# Tuning a helical minibinder against an ArsR-type protein

The target is an HTH arsR-type domain-containing protein from Candidatus Methanosuratincola: MQILDAILKLLSDGKERKSAEISKELNVDSSLINGALAFLVNYNFVRRGHNGSYFLDNEVKRVLDIDS

The starting binder has 94 residues: MDKKEEIKIKLIFLMQLLKIAMKMIRKYQRGKGKKISKKIMKKILKRIQFIIEDYKKEVRPEDREGPSEDVEEIENLIRPFQPMKTILEYKLKQ

The predicted pose of the binder on its target:
């Protein structure tokens, strides 16, 4: 499974999610999810909110939505 | 954590992110002048270039000669990216 693609697709509905929610919804080990999220945040594909939840960077979301 | 394992995980994530980025670029190119501005796509391309530069810092050229199929796959993704970025940036100036 391409975990980064799965995370981005999950977050594409615009809902903010905590890492535990992402791990549960994707059925992927939380350690791997946390590593993937840190990677995505470091490169500004994902943002971390004030309450520790995650959501897509606005510009990334716009591009991912091109054919929607 | 073992340094070799850490680098391997970063390479796996880099490869996945580059595949996603190539899909995004292809979607944009097929788009019929979609609402997304070329400036936004240029910003995304800069983020991808930044990731490639970080990959180059983590894996030196001499280390690349011995690497497994993972490194070869990443190099095949990187090779076409720079010409594509250059072409897109040129079109933004038109």
């Amino acid at each position: 499974m391409q975990i980064l693609d799965a995370i981005l697709k999950l977050l594409s509905d615009g809902k903010e999610r905590k890492s535990a929610e992402i791990s549960k919804e994707l059925n992927v080990d939380s350690s791997l999810i946390n590593g993937a999220l840190a990677f995505l945040v470091n490169y500004n594909f994902v943002r971390r909110g004030h309450n520790g939840s995650y959501f897509l960077d606005n510009e990334v979301k716009r591009v991912l939505d091109i054919d929607s | 954590m073992d340094k070799k394992e850490e680098i391997k995980i970063k390479l796996i994530f880099l490869m996945q992110l580059l595949k996603i980025a190539m899909k995004m670029i292809r979607k944009y190119q097929r788009g019929k002048g979609k609402k997304i501005s070329k400036k936004i796509m240029k910003k995304i391309l800069k983020r991808i270039q930044f990731i490639i530069e970080d990959y180059k810092k983590e894996v030196r050229p001499e280390d690349r000669e011995g690497p497994s199929e993972d490194v070869e796959e990443i190099e095949n993704l990187i090779r076409p990216f720079q010409p594509m970025k250059t072409i897109l940036e040129y079109k933004l100036k038109q």

The site is largely hydrophobic. Binder helix 1 covers target L4, F39, F45 and V63, while helix 2 runs past target Y43, D57 and E59. All structures and binding changes here are computed, and none is confirmed by measurement. Substitutions are always on the binder.

## 1. I7->L, Y28->L, I40->P

I7 has no stable contact, Y28 grazes target I66, and I40 rests on target E59. Our model suggests that these substitutions enhance recognition of the target, so they carry forward. P40 stays on target E59, while L28 meets target V63, a hydrophobic pairing that may contribute.

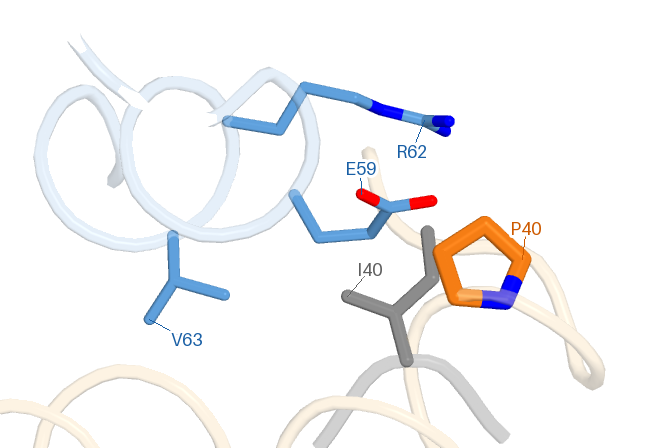
I40->P (old side chain gray, new orange) beside target E59, R62 and V63 (blue). These views use one predicted model apiece and draw its polar contacts as dashes; the text goes by what most predictions agree on, which may be fewer bonds.

## 2. L14->A, K19->P, K27->F

L14 contacts target F39 and Y43, K19 brushes target Q2, and K27 hydrogen-bonds to the target backbone at L64 and I66. Predicted affinity falls sharply relative to the best design so far. No reliable pose emerges, perhaps because proline disrupts the middle of helix 1.

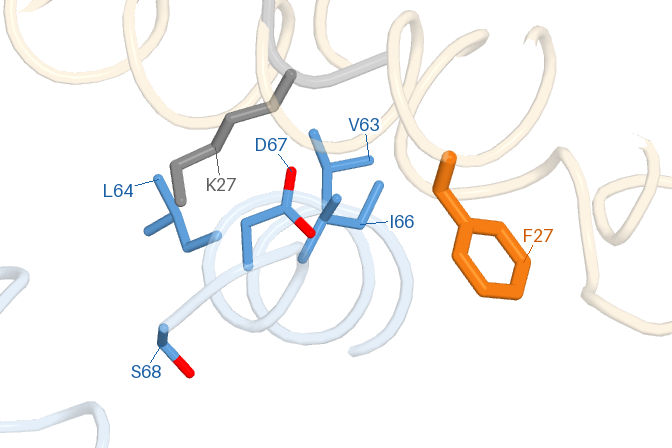
K27->F overlaid on the earlier pose, near target L64 and I66.

## 3. L17->A, G31->T, K35->Y, D54->W

L17 sits among target L4, F39, Y43 and F45, and D54 hydrogen-bonds to target Y43. G31 and K35 skim target I66 and R62, respectively. The model reports severely impaired binding. A17 reaches only target F39 and W54 loses the hydrogen bond, so both may weaken the hold on this aromatic patch.

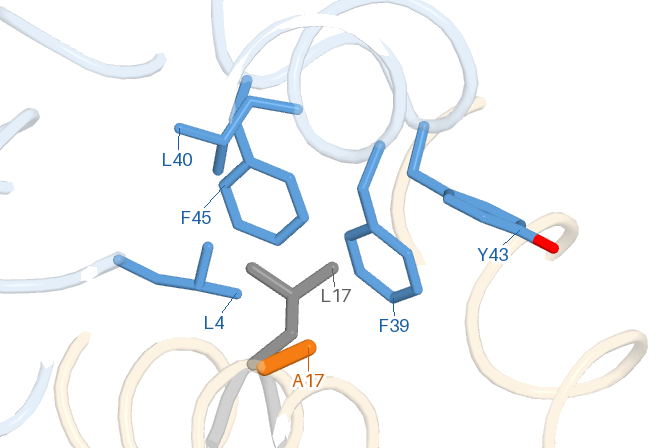
L17->A among target L4, F39, Y43 and F45.

## 4. K10->L, K19->R, I36->E, P40->E

The lysines graze target F39 and Q2, while I36 contacts target R62 and P40 target E59. The predicted takeaway is that binding deteriorates. E40 forms a salt bridge with target R62, but E36 disengages and binder I44 leaves target E59 and V60. The lost packing may outweigh the new ion pair.

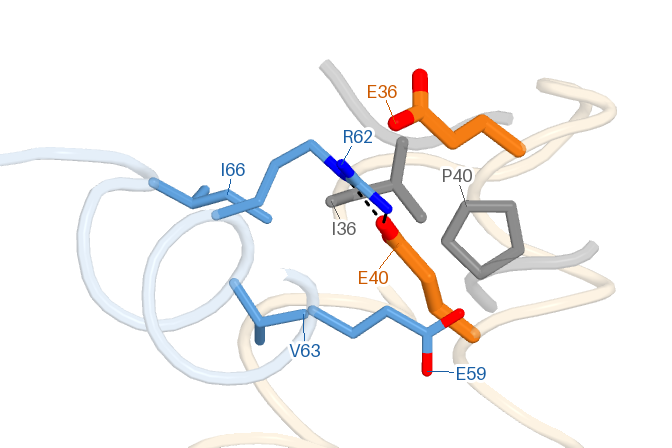
P40->E and I36->E near target E59, R62 and V63.

## 5. L14->A, M24->K, R26->K

L14 touches target F39 and Y43, M24 nestles among target F45, V60, V63 and L64, and R26 has no lasting target partner. Following these substitutions, the modelled complex shows greatly impaired binding. Its geometry is uncertain, but burying lysine's charge at position 24 is probably costly.

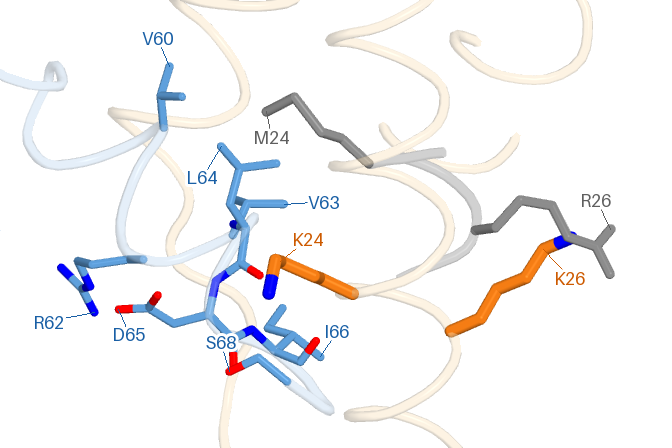
M24->K and R26->K overlaid on the earlier pose, near target V60, V63 and L64.

## 6. L17->F, I20->V, I51->T, D54->E

L17, I51 and D54 all touch target Y43, while I20 lies against target L4, D5 and L8. This variant is predicted to bind far less tightly than the best design so far. The model cannot place it reliably. F17 may crowd the interface, while V20 and T51 offer less hydrophobic surface.

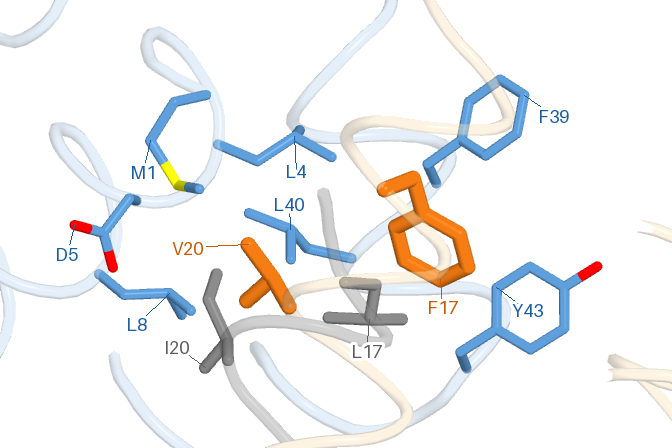
L17->F and I20->V near target L4, L8 and F39.

## 7. Q16->S, K27->V, L28->K

Q16 hydrogen-bonds to the target backbone at L4, as K27 does at L64 and I66. L28 contacts target V63. Our model suggests that these substitutions strongly hinder recognition. No convincing pose results. Serine is probably too short for glutamine's bond, and valine's side chain cannot hydrogen-bond at all.

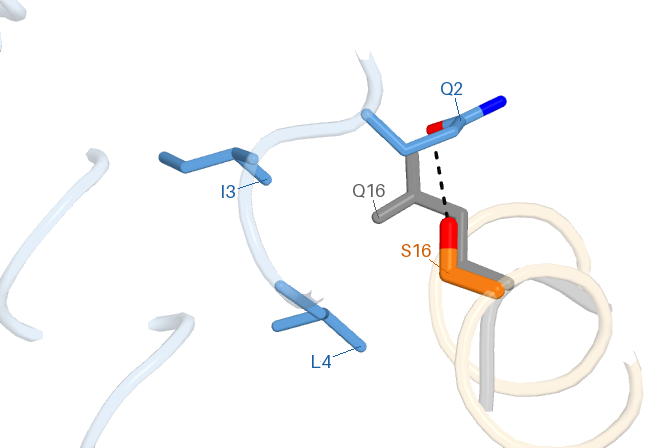
Q16->S beside target Q2, I3 and L4.

## 8. L14->A, L17->I, K19->A

Both leucines contact target F39 and Y43, and K19 skims target Q2. Predicted affinity drops steeply. Neither A14 nor I17 reaches target Y43. Isoleucine branches closer to the backbone than leucine, which may fit this pocket poorly despite their equal size.

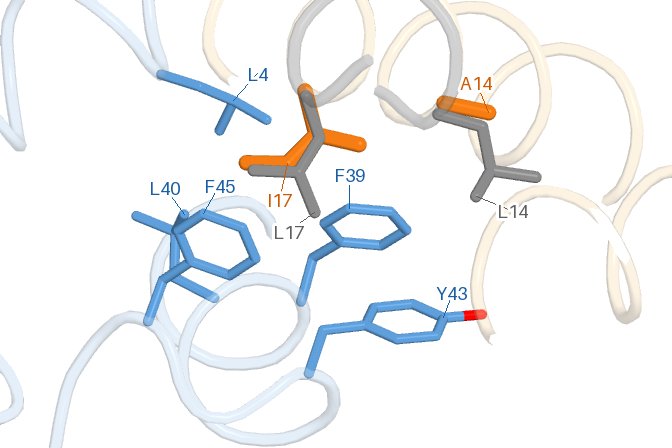
L17->I and L14->A near target F39, Y43 and F45.

## 9. L14->A, I36->P, S37->Y, F50->K

L14 and F50 both contact target Y43, while I36 leans on target R62 and S37 just reaches it. The model reports improved binding, and all four substitutions carry forward. Y37 packs against target I66, and K50 keeps the contact with target Y43. Binder L17 gains target L40, and binder A21 gains target F45. This packing may offset what the smaller A14 gives up, though no substitution can be credited alone.

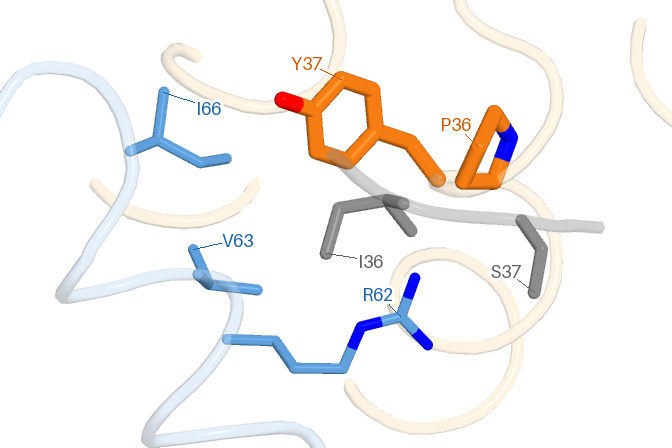
I36->P and S37->Y beside target R62, V63 and I66.

## 10. K10->E, L17->I, E62->M

K10 brushes target F39, L17 contacts target L4, F39, L40, Y43 and F45, and loop residue E62 has no stable target contact. The prediction here is that binding deteriorates badly. E10 rests on target F39, but I17 misses target L40 and Y43, again suggesting that leucine's shape matters.

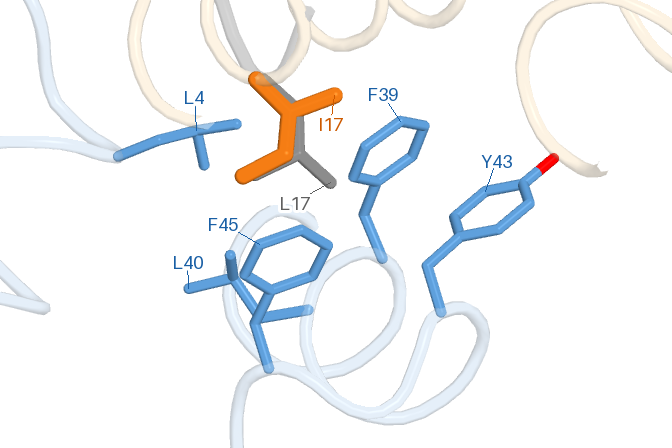
L17->I among target F39, L40, Y43 and F45.

## 11. A14->M, K27->F, P36->L

A14 and P36 lightly touch target F39 and R62, respectively. K27 hydrogen-bonds to the backbone of target V63, L64 and I66. Following these substitutions, predicted binding is about unchanged, and they are not kept. F27 packs against target I66 and D67, and M14 against target F39, possibly compensating for the lost hydrogen bonds.

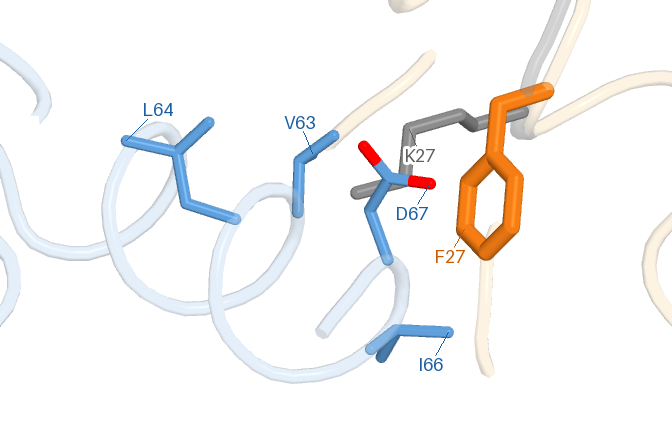
K27->F beside target V63, L64, I66 and D67.

## 12. A14->L, K27->A, R30->F

A14 grazes target F39, K27 holds target I66 and the nearby backbone, and R30 makes no lasting contact. This variant is expected to bind less tightly than the best design so far. L14 regains target Y43, but A27 only skims target I66 and D67. Alanine probably supplies too little packing to replace lysine's bonds.

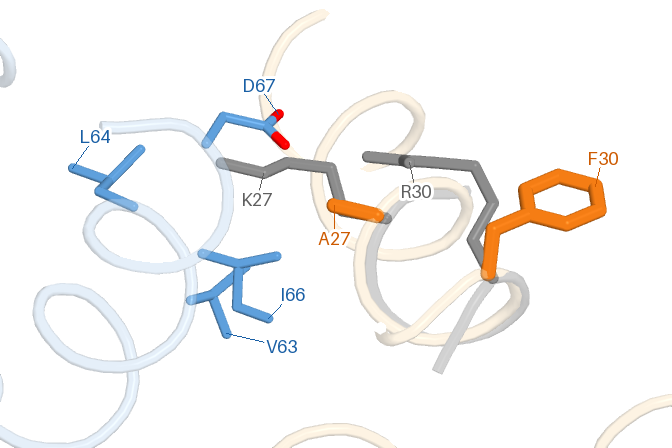
K27->A and R30->F near target I66 and D67.

## 13. K19->Q, K27->F, I44->M, I51->V

K19 brushes target Q2, and K27 bonds to the target backbone. I44 grazes target V60, and I51 contacts target Y43. Our model suggests that this combination greatly hinders recognition. The pose shifts, M44 meets target V63, and binder Q16 loses its bonds to target I3 and L4. Repacking along helix 2 may be displacing the binder.

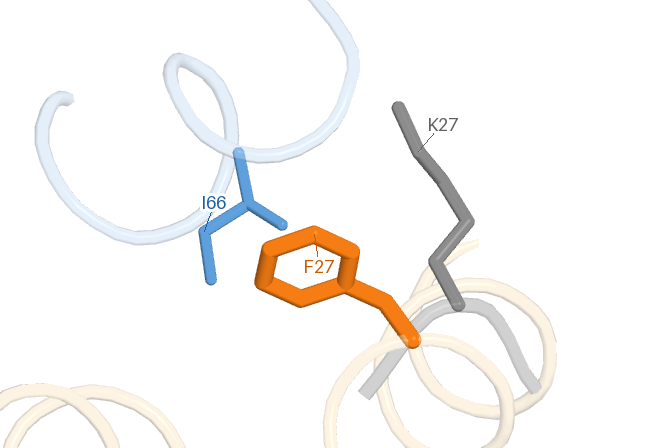
K27->F near target I66, with the old binder overlaid on the new pose.

## 14. I20->Y, M24->V, D54->K

I20 contacts target L4, D5 and L8, M24 contacts target F45, V60 and V63, and D54 hydrogen-bonds to target Y43. Computed affinity decreases sharply. The pose is unresolved, but tyrosine may be too bulky, valine too short, and lysine unable to accept the hydrogen bond.

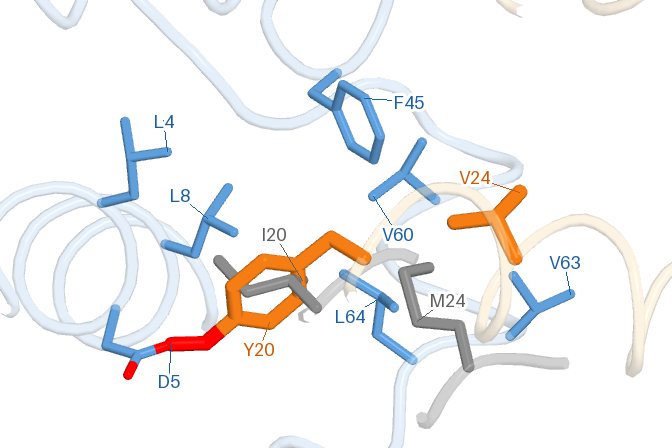
I20->Y and M24->V near target L4, L8, F45 and V60.

## 15. E6->K, M24->Q, Y37->L, K91->V

M24 lies among target F45, V60 and V63, and Y37 rests on target I66. E6 and K91 lack stable target contacts. The model reports heavily impaired binding. L37 retains target I66, while Q24 hydrogen-bonds to the backbone of target V63 but loses target F45 and V60. An amide likely suits this oily patch poorly.

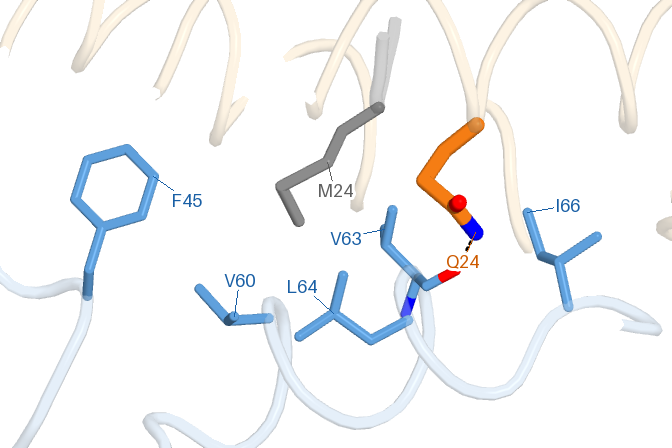
M24->Q among target F45, V60 and V63.

## 16. K10->R, F13->E, L17->E, I44->R

F13 and L17 cover the surface around target L4 and F39, while K10 grazes target F39 and I44 target V60. The predicted takeaway is that binding deteriorates drastically. No dependable pose is found, plausibly because two carboxylates would have to shed water against a nonpolar surface.

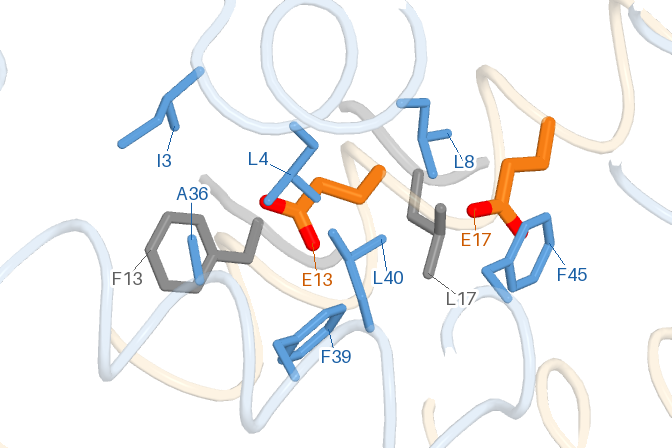
F13->E and L17->E overlaid on the earlier pose, near target L4, F39 and F45.

## 17. K10->Q, A21->M, I74->M

K10 skims target F39, A21 sits against target F45, and I74 in helix 3 has no steady target partner. After these substitutions, the modelled complex shows much weaker binding. M21 still touches target F45, but binder L17 loses target L4 and L40. The larger residue may wedge the surfaces apart.

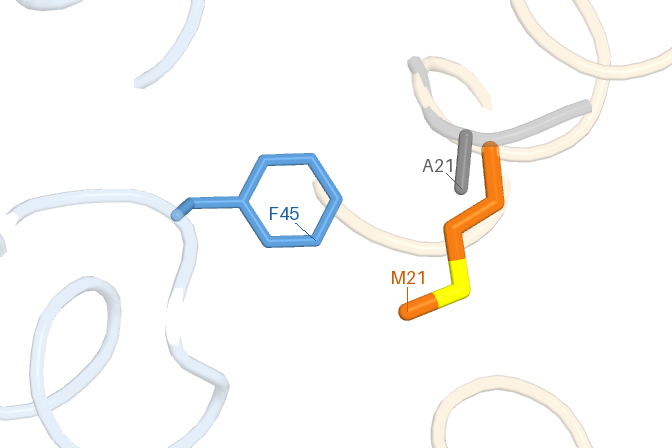
A21->M beside target F45.

## What this target wants

Design 9 is the best overall, with far better predicted binding than the start and a confidently modelled interface. It carries I7->L, L14->A, Y28->L, I36->P, S37->Y, I40->P and F50->K.

Its sequence is: MDKKEELKIKLIFAMQLLKIAMKMIRKLQRGKGKKPYKKPMKKILKRIQKIIEDYKKEVRPEDREGPSEDVEEIENLIRPFQPMKTILEYKLKQ

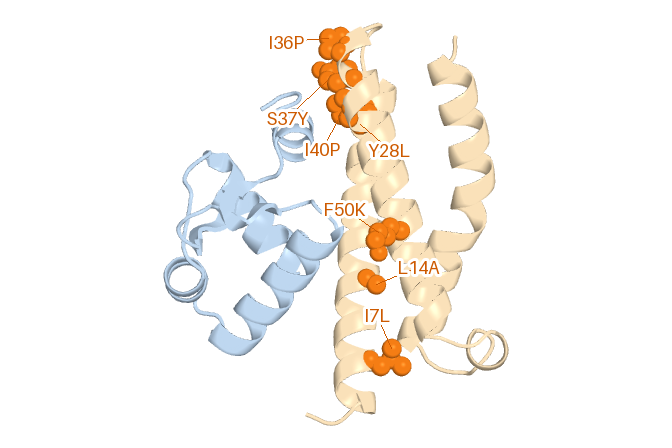
The final complex, with the target pale blue, the binder pale orange and substituted side chains as orange spheres.

The predictions favor a closely fitted hydrophobic stripe on binder helix 1: aromatic F13, leucine at 17, isoleucine at 20, a small residue at 21 and flexible, nonpolar M24. Binder L28 and Y37 extend the packing over target V63 and I66.

They also favor polar anchors around that stripe. Binder Q16 and K27 hydrogen-bond to the target backbone, although phenylalanine at 27 is tolerated in one combination. Binder D54 bonds to target Y43, and binder K39 and R47 pair with target E59 and D57, respectively.

The predictions argue against charged or polar residues at binder positions 13, 17 and 24, reshaping L17, adding bulk at 20 or 21, and shortening the anchors. Since every design changes several residues at once, these preferences remain inferences.